Q: The target is a DUF4189 domain-containing protein from Gammaproteobacteria: MKKSLKHLLCLGLLGLSGSVYAEGGSCPSGYYPVGGQGAQGCAPIPNYNNGRQQGGSQPPPRPTGYWVKTWGAIAPSPKGGVLGTAVGADSKAEAERLALADCKKKGGQSCQVDLAYHNQCAAMILGDKTYNVAHAASVDEASRIGIKLCYNKNGACSVYYSACTEPRFVKY

The starting minibinder, of 66 residues, is: DENPNVVNGRPAEKINALLEQHPEPEAEAERAAEAAPSVPGVSPEQERKFRRIMARQAMVEELLEQ

In silico complex, binder last:
């Protein structure tokens, strides 16, 4: 078998013709995709009647637009001791570029992107020795999971930075 | 524990022993702290903590380049 598309599928497949993972392709109806590096999740779309249909001849409500991803990124610089960030970007690459540019503008001399995420919130957690970055559907959850793992190697874990990048609604 | 939603900062865990043997120079953290705060709304204590961790990571990265 041929090697599969590594970044698209993580598996080798015959017969799968160039599948495109559209936005929301991994989410059930009434949900939109959220996530970052190494993880994906789904969040509910407001006012969506998932799994229910009105009876009779009345047509379902027409959608008035659609949701598009927005991206954020977190880019610390060890040299120079600064943090660059971005939210609300139209693509992963743009979020990374904006976070690196922000980091460099602040005086970072070794800026690096640690996390890119979409339609979610993120937090940077500082311990007494190391740090991590976490993402989840809310700041509270991102902070909680980051702090939990921070205590595996550290003592005084706390949130240094948090932000969200929310999907943008585009009207028809 | 691992969580796919959490990315550990650099350096990797396997060099944490080097970090513990080389406490970062406090003077380097102080020089970096004279720059404007990186993010709004953080206390001076949090900013010093951030810069100390960054300075330690910069030292480790320098050692790895040798």
């Amino acid at each position: 078998m041929k090697k599969s598309l590594k970044h698209l599928l993580c598996l080798g497949l015959l017969g799968l013709s160039g599948s495109v993972y559209a936005e929301g392709g991994s989410c059930p109806s009434g949900y939109y995709p959220v996530g970052g590096q190494g993880a994906q999740g789904c969040a509910p779309i407001p006012n969506y009647n998932n799994g229910r249909q009105q009876g009779g001849s009345q047509p379902p409500p027409r959608p008035t637009g659609y949701w598009v991803k927005t991206w954020g990124a977190i880019a610390p610089s060890p040299k120079g001791g600064v943090l660059g960030t971005a939210v609300g970007a139209d693509s992963k690459a743009e979020a990374e570029r904006l976070a690196l540019a922000d980091c460099k503008k602040k005086g970072g001399q070794s800026c690096q992107v640690d996390l890119a995420y979409h339609n979610q919130c993120a937090a940077m957690i500082l311990g007494d020795k190391t740090y991590n970055v976490a993402h989840a559907a809310s700041v509270d959850e991102a902070s909680r999971i980051g702090i939990k793992l921070c205590y595996n190697k550290n003592g005084a874990c706390s949130v240094y930075y948090s932000a969200c990048t929310e999907p943008r609604f585009v009207k028809y | 524990d691992e969580n796919p939603n959490v990315v550990n900062g650099r350096p990797a865990e396997k060099i944490n022993a080097l970090l513990e043997q080389h406490p970062e120079p406090e003077a380097e953290a102080e020089r970096a702290a004279e720059a404007a705060p990186s993010v709004p709304g953080v206390s001076p204590e949090q900013e010093r903590k951030f810069r100390r961790i960054m300075a330690r990571q910069a030292m480790v990265e320098e050692l790895l380049e040798q």

Where does it sit?

A: Binder residues 5–9 pair with the target strand spanning Y131 to H135. The binder's third helix lies across target L83, M124, L126 and Y160, reaching the P78–K79 loop. All structures and shifts in binding here are computed, not measured.

Q: What does the first trial, N3→S + F50→L, do?

A: Binder loop residue N3 grazes target I145 and L149, while F50, in helix 3, nestles among G81, V82, L83, M124, L126 and Y160. The pair is predicted to be very harmful, so the start remains the parent sequence. No reliable pose emerges, and this trial cannot separate the changes.

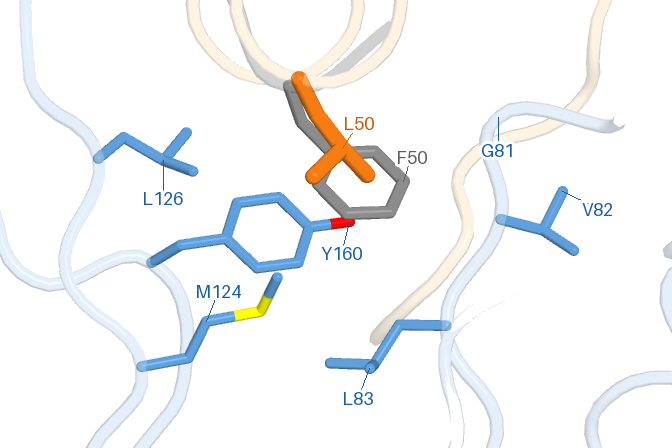
F50→L is shown with the old side chain gray, the new one orange and target residues, including L83, M124, L126 and Y160, blue. In every panel, a dashed line is a polar contact in that particular model; the text counts only contacts that most of the models share.

Q: And Q57→R?

A: Q57, in helix 3, rests on target P78. Predicted affinity holds steady, and the change is not kept. Arginine also rests on P78, suggesting either long side chain serves.

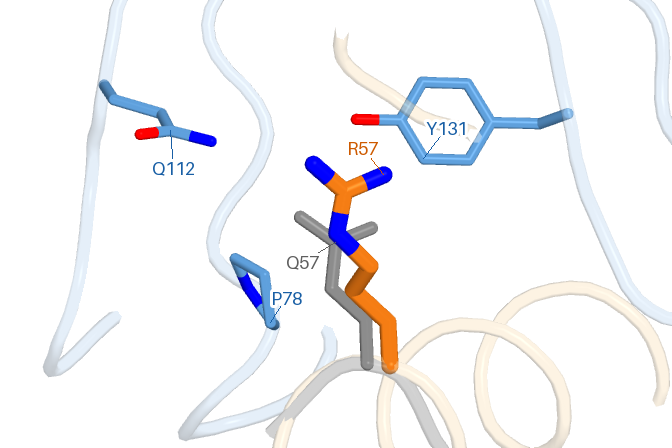
Q57→R appears beside target P78, Q112 and Y131.

Q: What about P11→S?

A: This loop proline has no lasting target contact. The change is predicted to be helpful and enters the parent sequence. Serine has no lasting contact either, but binder R10 gains a salt bridge to target D114, and binder A12 meets T130. Removing proline may let the loop settle better.

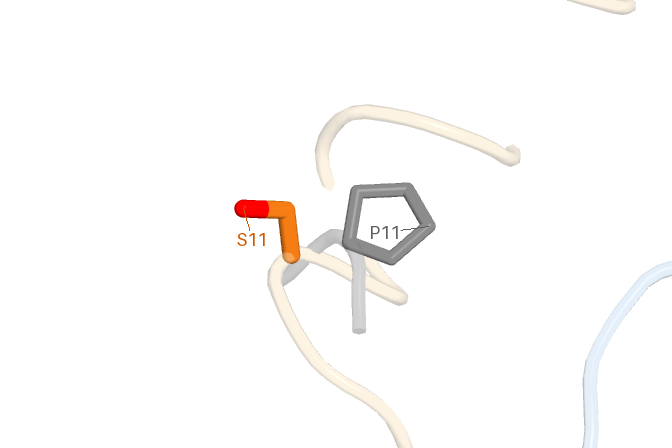
P11→S is shown with no target residue nearby.

Q: How does N3→D fare?

A: N3 only brushes target I145 and L149. Predicted affinity decreases. Aspartate lies against L149, where a negative charge probably suits the nonpolar surface poorly.

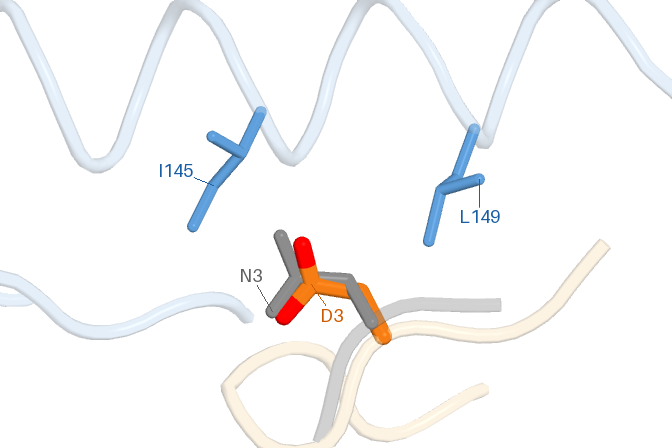
N3→D is drawn with target I145 and L149.

Q: And Q46→L?

A: Q46, in helix 3, hydrogen-bonds to the backbone of target V159. The change is predicted to be harmless but is not kept. Leucine leans on target Y160, perhaps offsetting the lost bond with nonpolar contact.

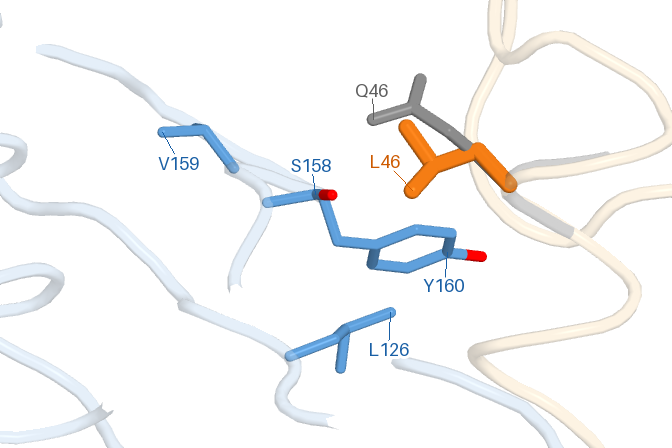
Q46→L appears with target L126, S158, V159 and Y160.

Q: What does A55→V do?

A: A55, also in helix 3, hardly reaches target P78. Predicted affinity is about level, and the parent sequence stands. Valine remains just as peripheral, so its bulk apparently adds little.

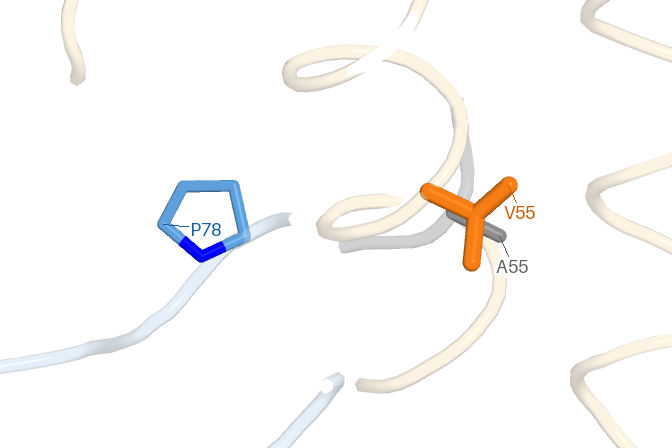
A55→V is shown near target P78.

Q: And V39→D?

A: This loop valine contacts target L83 and Y160. The change is predicted to be harmless, though not adopted. Aspartate makes no stable contact, and binder S38 loses its hold on target V82, L83 and K106, suggesting these loop contacts contribute little.

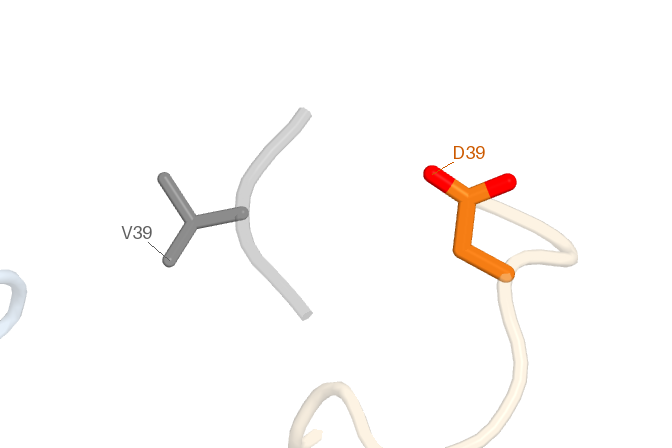
V39→D is shown with the old binder overlaid on the new pose and no target residue nearby.

Q: What about N3→E?

A: N3 again skims target I145 and L149. The change is predicted to be harmful. Glutamate finds no steady partner, and binder R10 loses its salt bridge to D114. As with aspartate, negative charge seems unwelcome here.

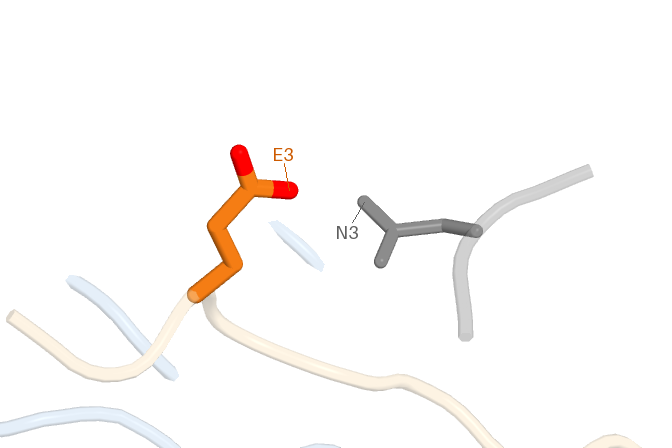
N3→E appears with the old binder superimposed on the new pose, without target neighbors.

Q: How does S38→V fare?

A: This loop serine touches target V82 and hydrogen-bonds with L83, K106 and Y160. Predicted affinity increases, and the change joins the parent sequence. Valine has no lasting contact, and binder V39 lets go too, while binder R10 gains target P78 and binder R51 gains G81. These contacts do not clearly explain the improvement.

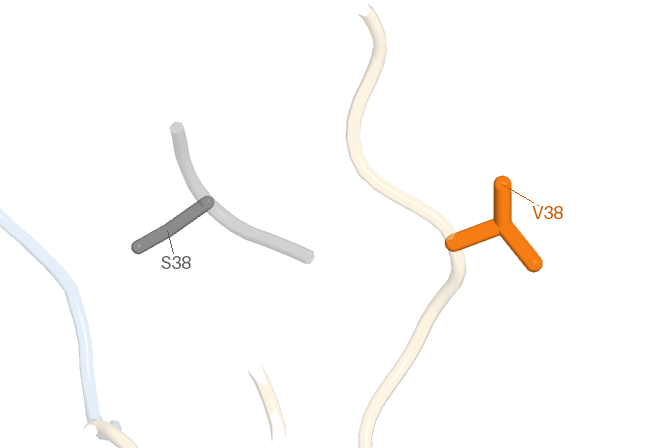
S38→V is shown with the old binder overlaid on the new pose and no target residue in range.

Q: And E2→F + N16→D?

A: Loop residue E2 grazes target L149, and N16, in helix 1, grazes K129 and K153. The pair is predicted to be helpful, and both carry forward. F2 still only grazes L149, whereas D16 forms salt bridges with both lysines and a hydrogen bond with target Y151. Charge pairing is a plausible reason, but neither change is tested alone.

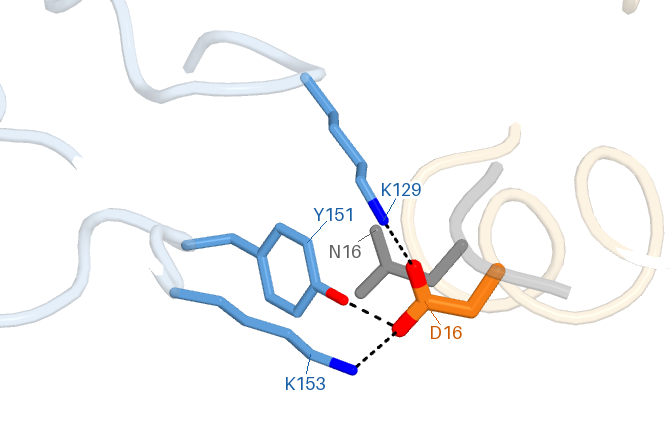
N16→D is drawn with target K129, Y151 and K153.

Q: What does E47→Q do?

A: E47, in helix 3, hydrogen-bonds to target Y160. Predicted affinity decreases sharply. Glutamine keeps that bond, but binder R10 loses target P78 and Q112. A charged carboxylate may be the better partner for tyrosine, although the local contacts do not explain so large a drop.

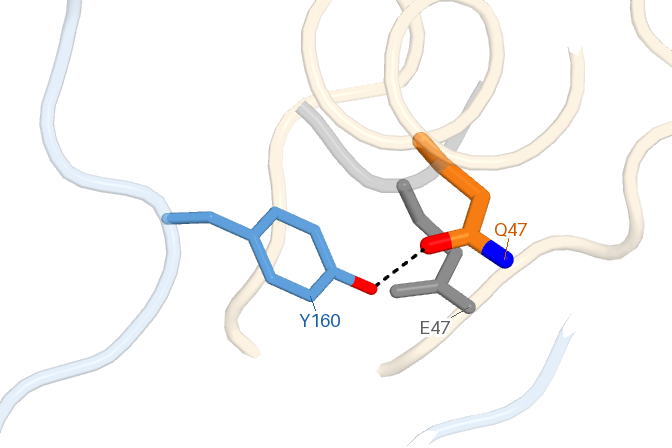
E47→Q appears beside target Y160.

Q: And E20→K?

A: E20, in helix 1, has no steady target contact. The change is predicted to be harmful. Lysine has none either, and binder D16 loses target Y151. Positive charge may be unfavorable on a helix that faces target lysines.

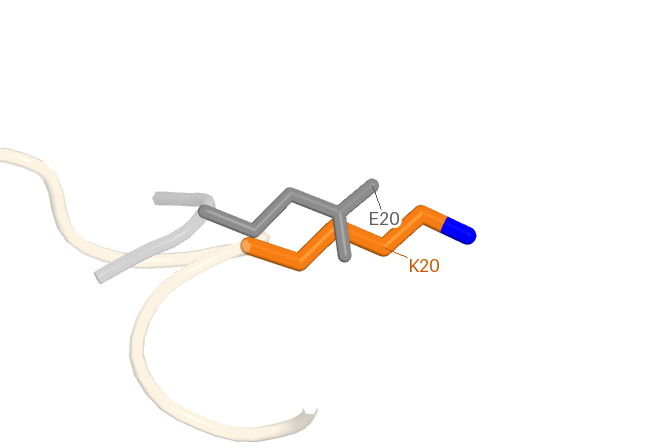
E20→K is shown without nearby target residues.

Q: What about N3→D + E47→Q?

A: In the parent sequence, N3 now rests on target L149, and E47 bonds to Y160. Together the changes are predicted to be very harmful. Q47 keeps its bond, but D3 loses contact, the pose shifts, and binder N5 unpairs from target H135. Each is unfavorable alone, so both may contribute.

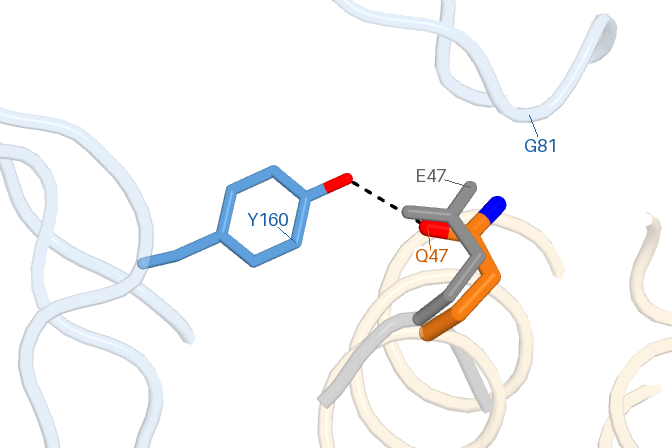
E47→Q is drawn with target G81 and Y160.

Q: How does G9→W fare?

A: This loop glycine shares a backbone hydrogen bond with target Y131. Predicted affinity decreases greatly. Tryptophan makes no stable contact, and neighboring binder residues V7 and R10 lose contacts too. The loop probably needs glycine's small size or backbone freedom.

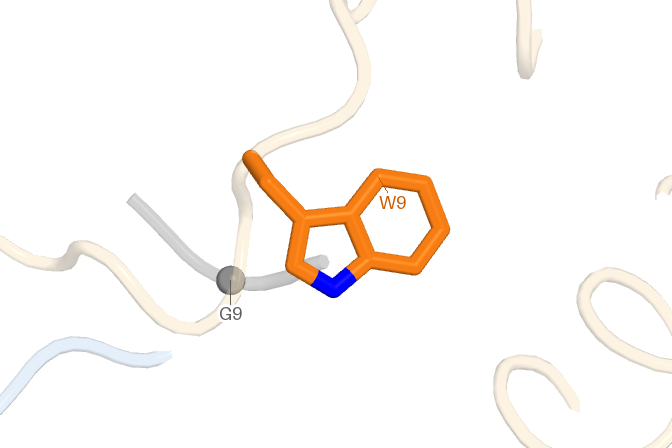
G9→W appears with the old binder overlaid on the new pose and no target residue nearby.

Q: And E13→D?

A: E13, in helix 1, has no regular target partner. The change is predicted to be harmless and is not kept. Aspartate just brushes target K153, while binder D16 loses Y151. Preserving the charge may be why it is tolerated.

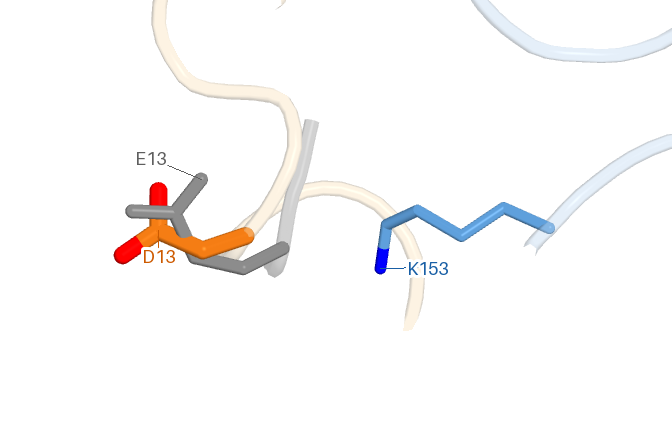
E13→D is shown near target K153.

Q: What does F50→L do alone?

A: F50 sits among target G81, V82, L83, M124, L126 and Y160. The change is predicted to be severely harmful. There is no trustworthy pose to inspect, but leucine is probably too small to replace the aromatic ring in this hydrophobic patch.

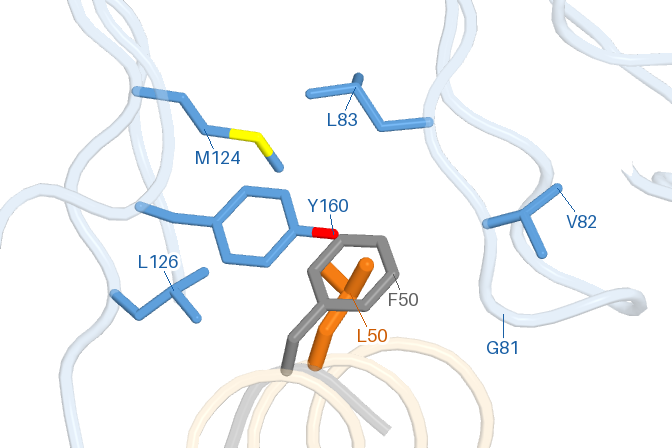
F50→L appears among target G81, V82, L83, M124, L126 and Y160.

Q: And A58→L?

A: A58, in helix 3, lies against target P78 and K79. Predicted affinity decreases steeply. Leucine touches both, but binder R10 loses P78 and Q112, suggesting that extra bulk crowds this corner.

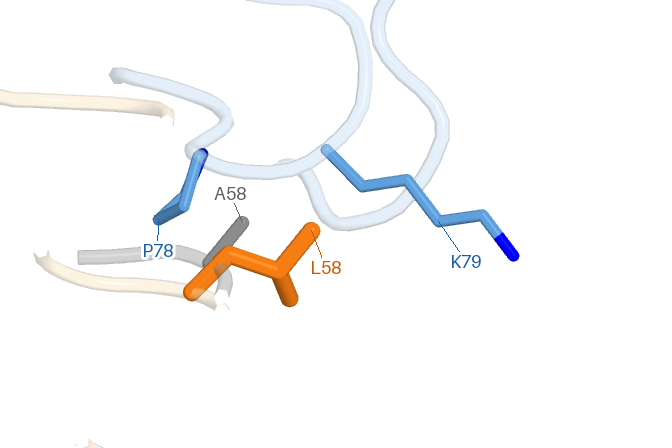
A58→L is drawn with target P78 and K79.

Q: What about E13→D + Q57→M?

A: E13 lacks a steady partner, and Q57 rests on target P78. This pair is predicted to be very harmful. D13 forms a salt bridge with target K153, and M57 touches P78 and Y131, but binder D16 loses its bonds to K129 and Y151. Since E13→D alone is tolerated, methionine or the combination is the likely cause.

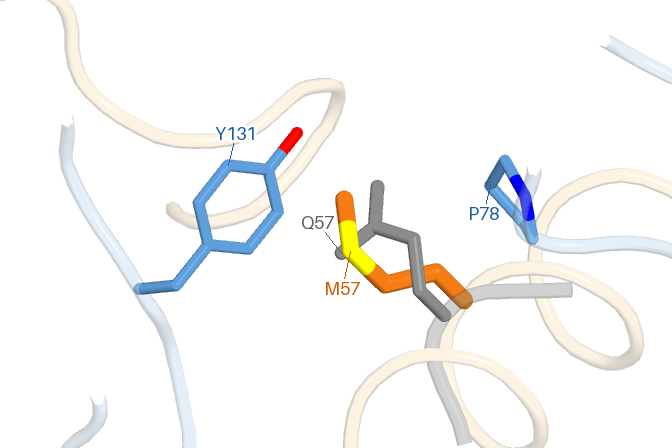
Q57→M appears beside target P78 and Y131.

Q: Which design is best overall?

A: The one carrying E2→F + P11→S + N16→D + S38→V, with a confidently modelled interface and predicted affinity far above the start: DFNPNVVNGRSAEKIDALLEQHPEPEAEAERAAEAAPVVPGVSPEQERKFRRIMARQAMVEELLEQ

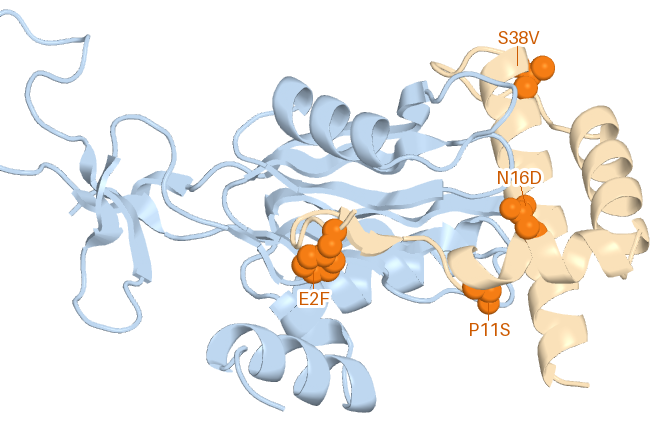
The whole complex shows the target in pale blue and the binder in pale orange, with side chains changed from the start as orange spheres.

Q: So what does this target want from a binder?

A: The predictions favor a large aromatic residue at binder position 50, against target L83, M124, L126 and Y160, with glutamate at 47 bonding to Y160. They favor backbone pairing along target Y131–H135, with glycine at binder position 9, and a small residue at 58 beside target P78 and K79. Serine is preferred to proline at binder position 11, and valine to serine at 38, though neither makes steady contact. Aspartate at 16 complements target K129 and K153, but its benefit is seen only together with phenylalanine at 2.

The predictions disfavor acidic residues at binder position 3, tryptophan at 9, lysine at 20, glutamine at 47, leucine at 50 or 58, and methionine at 57 combined with aspartate at 13.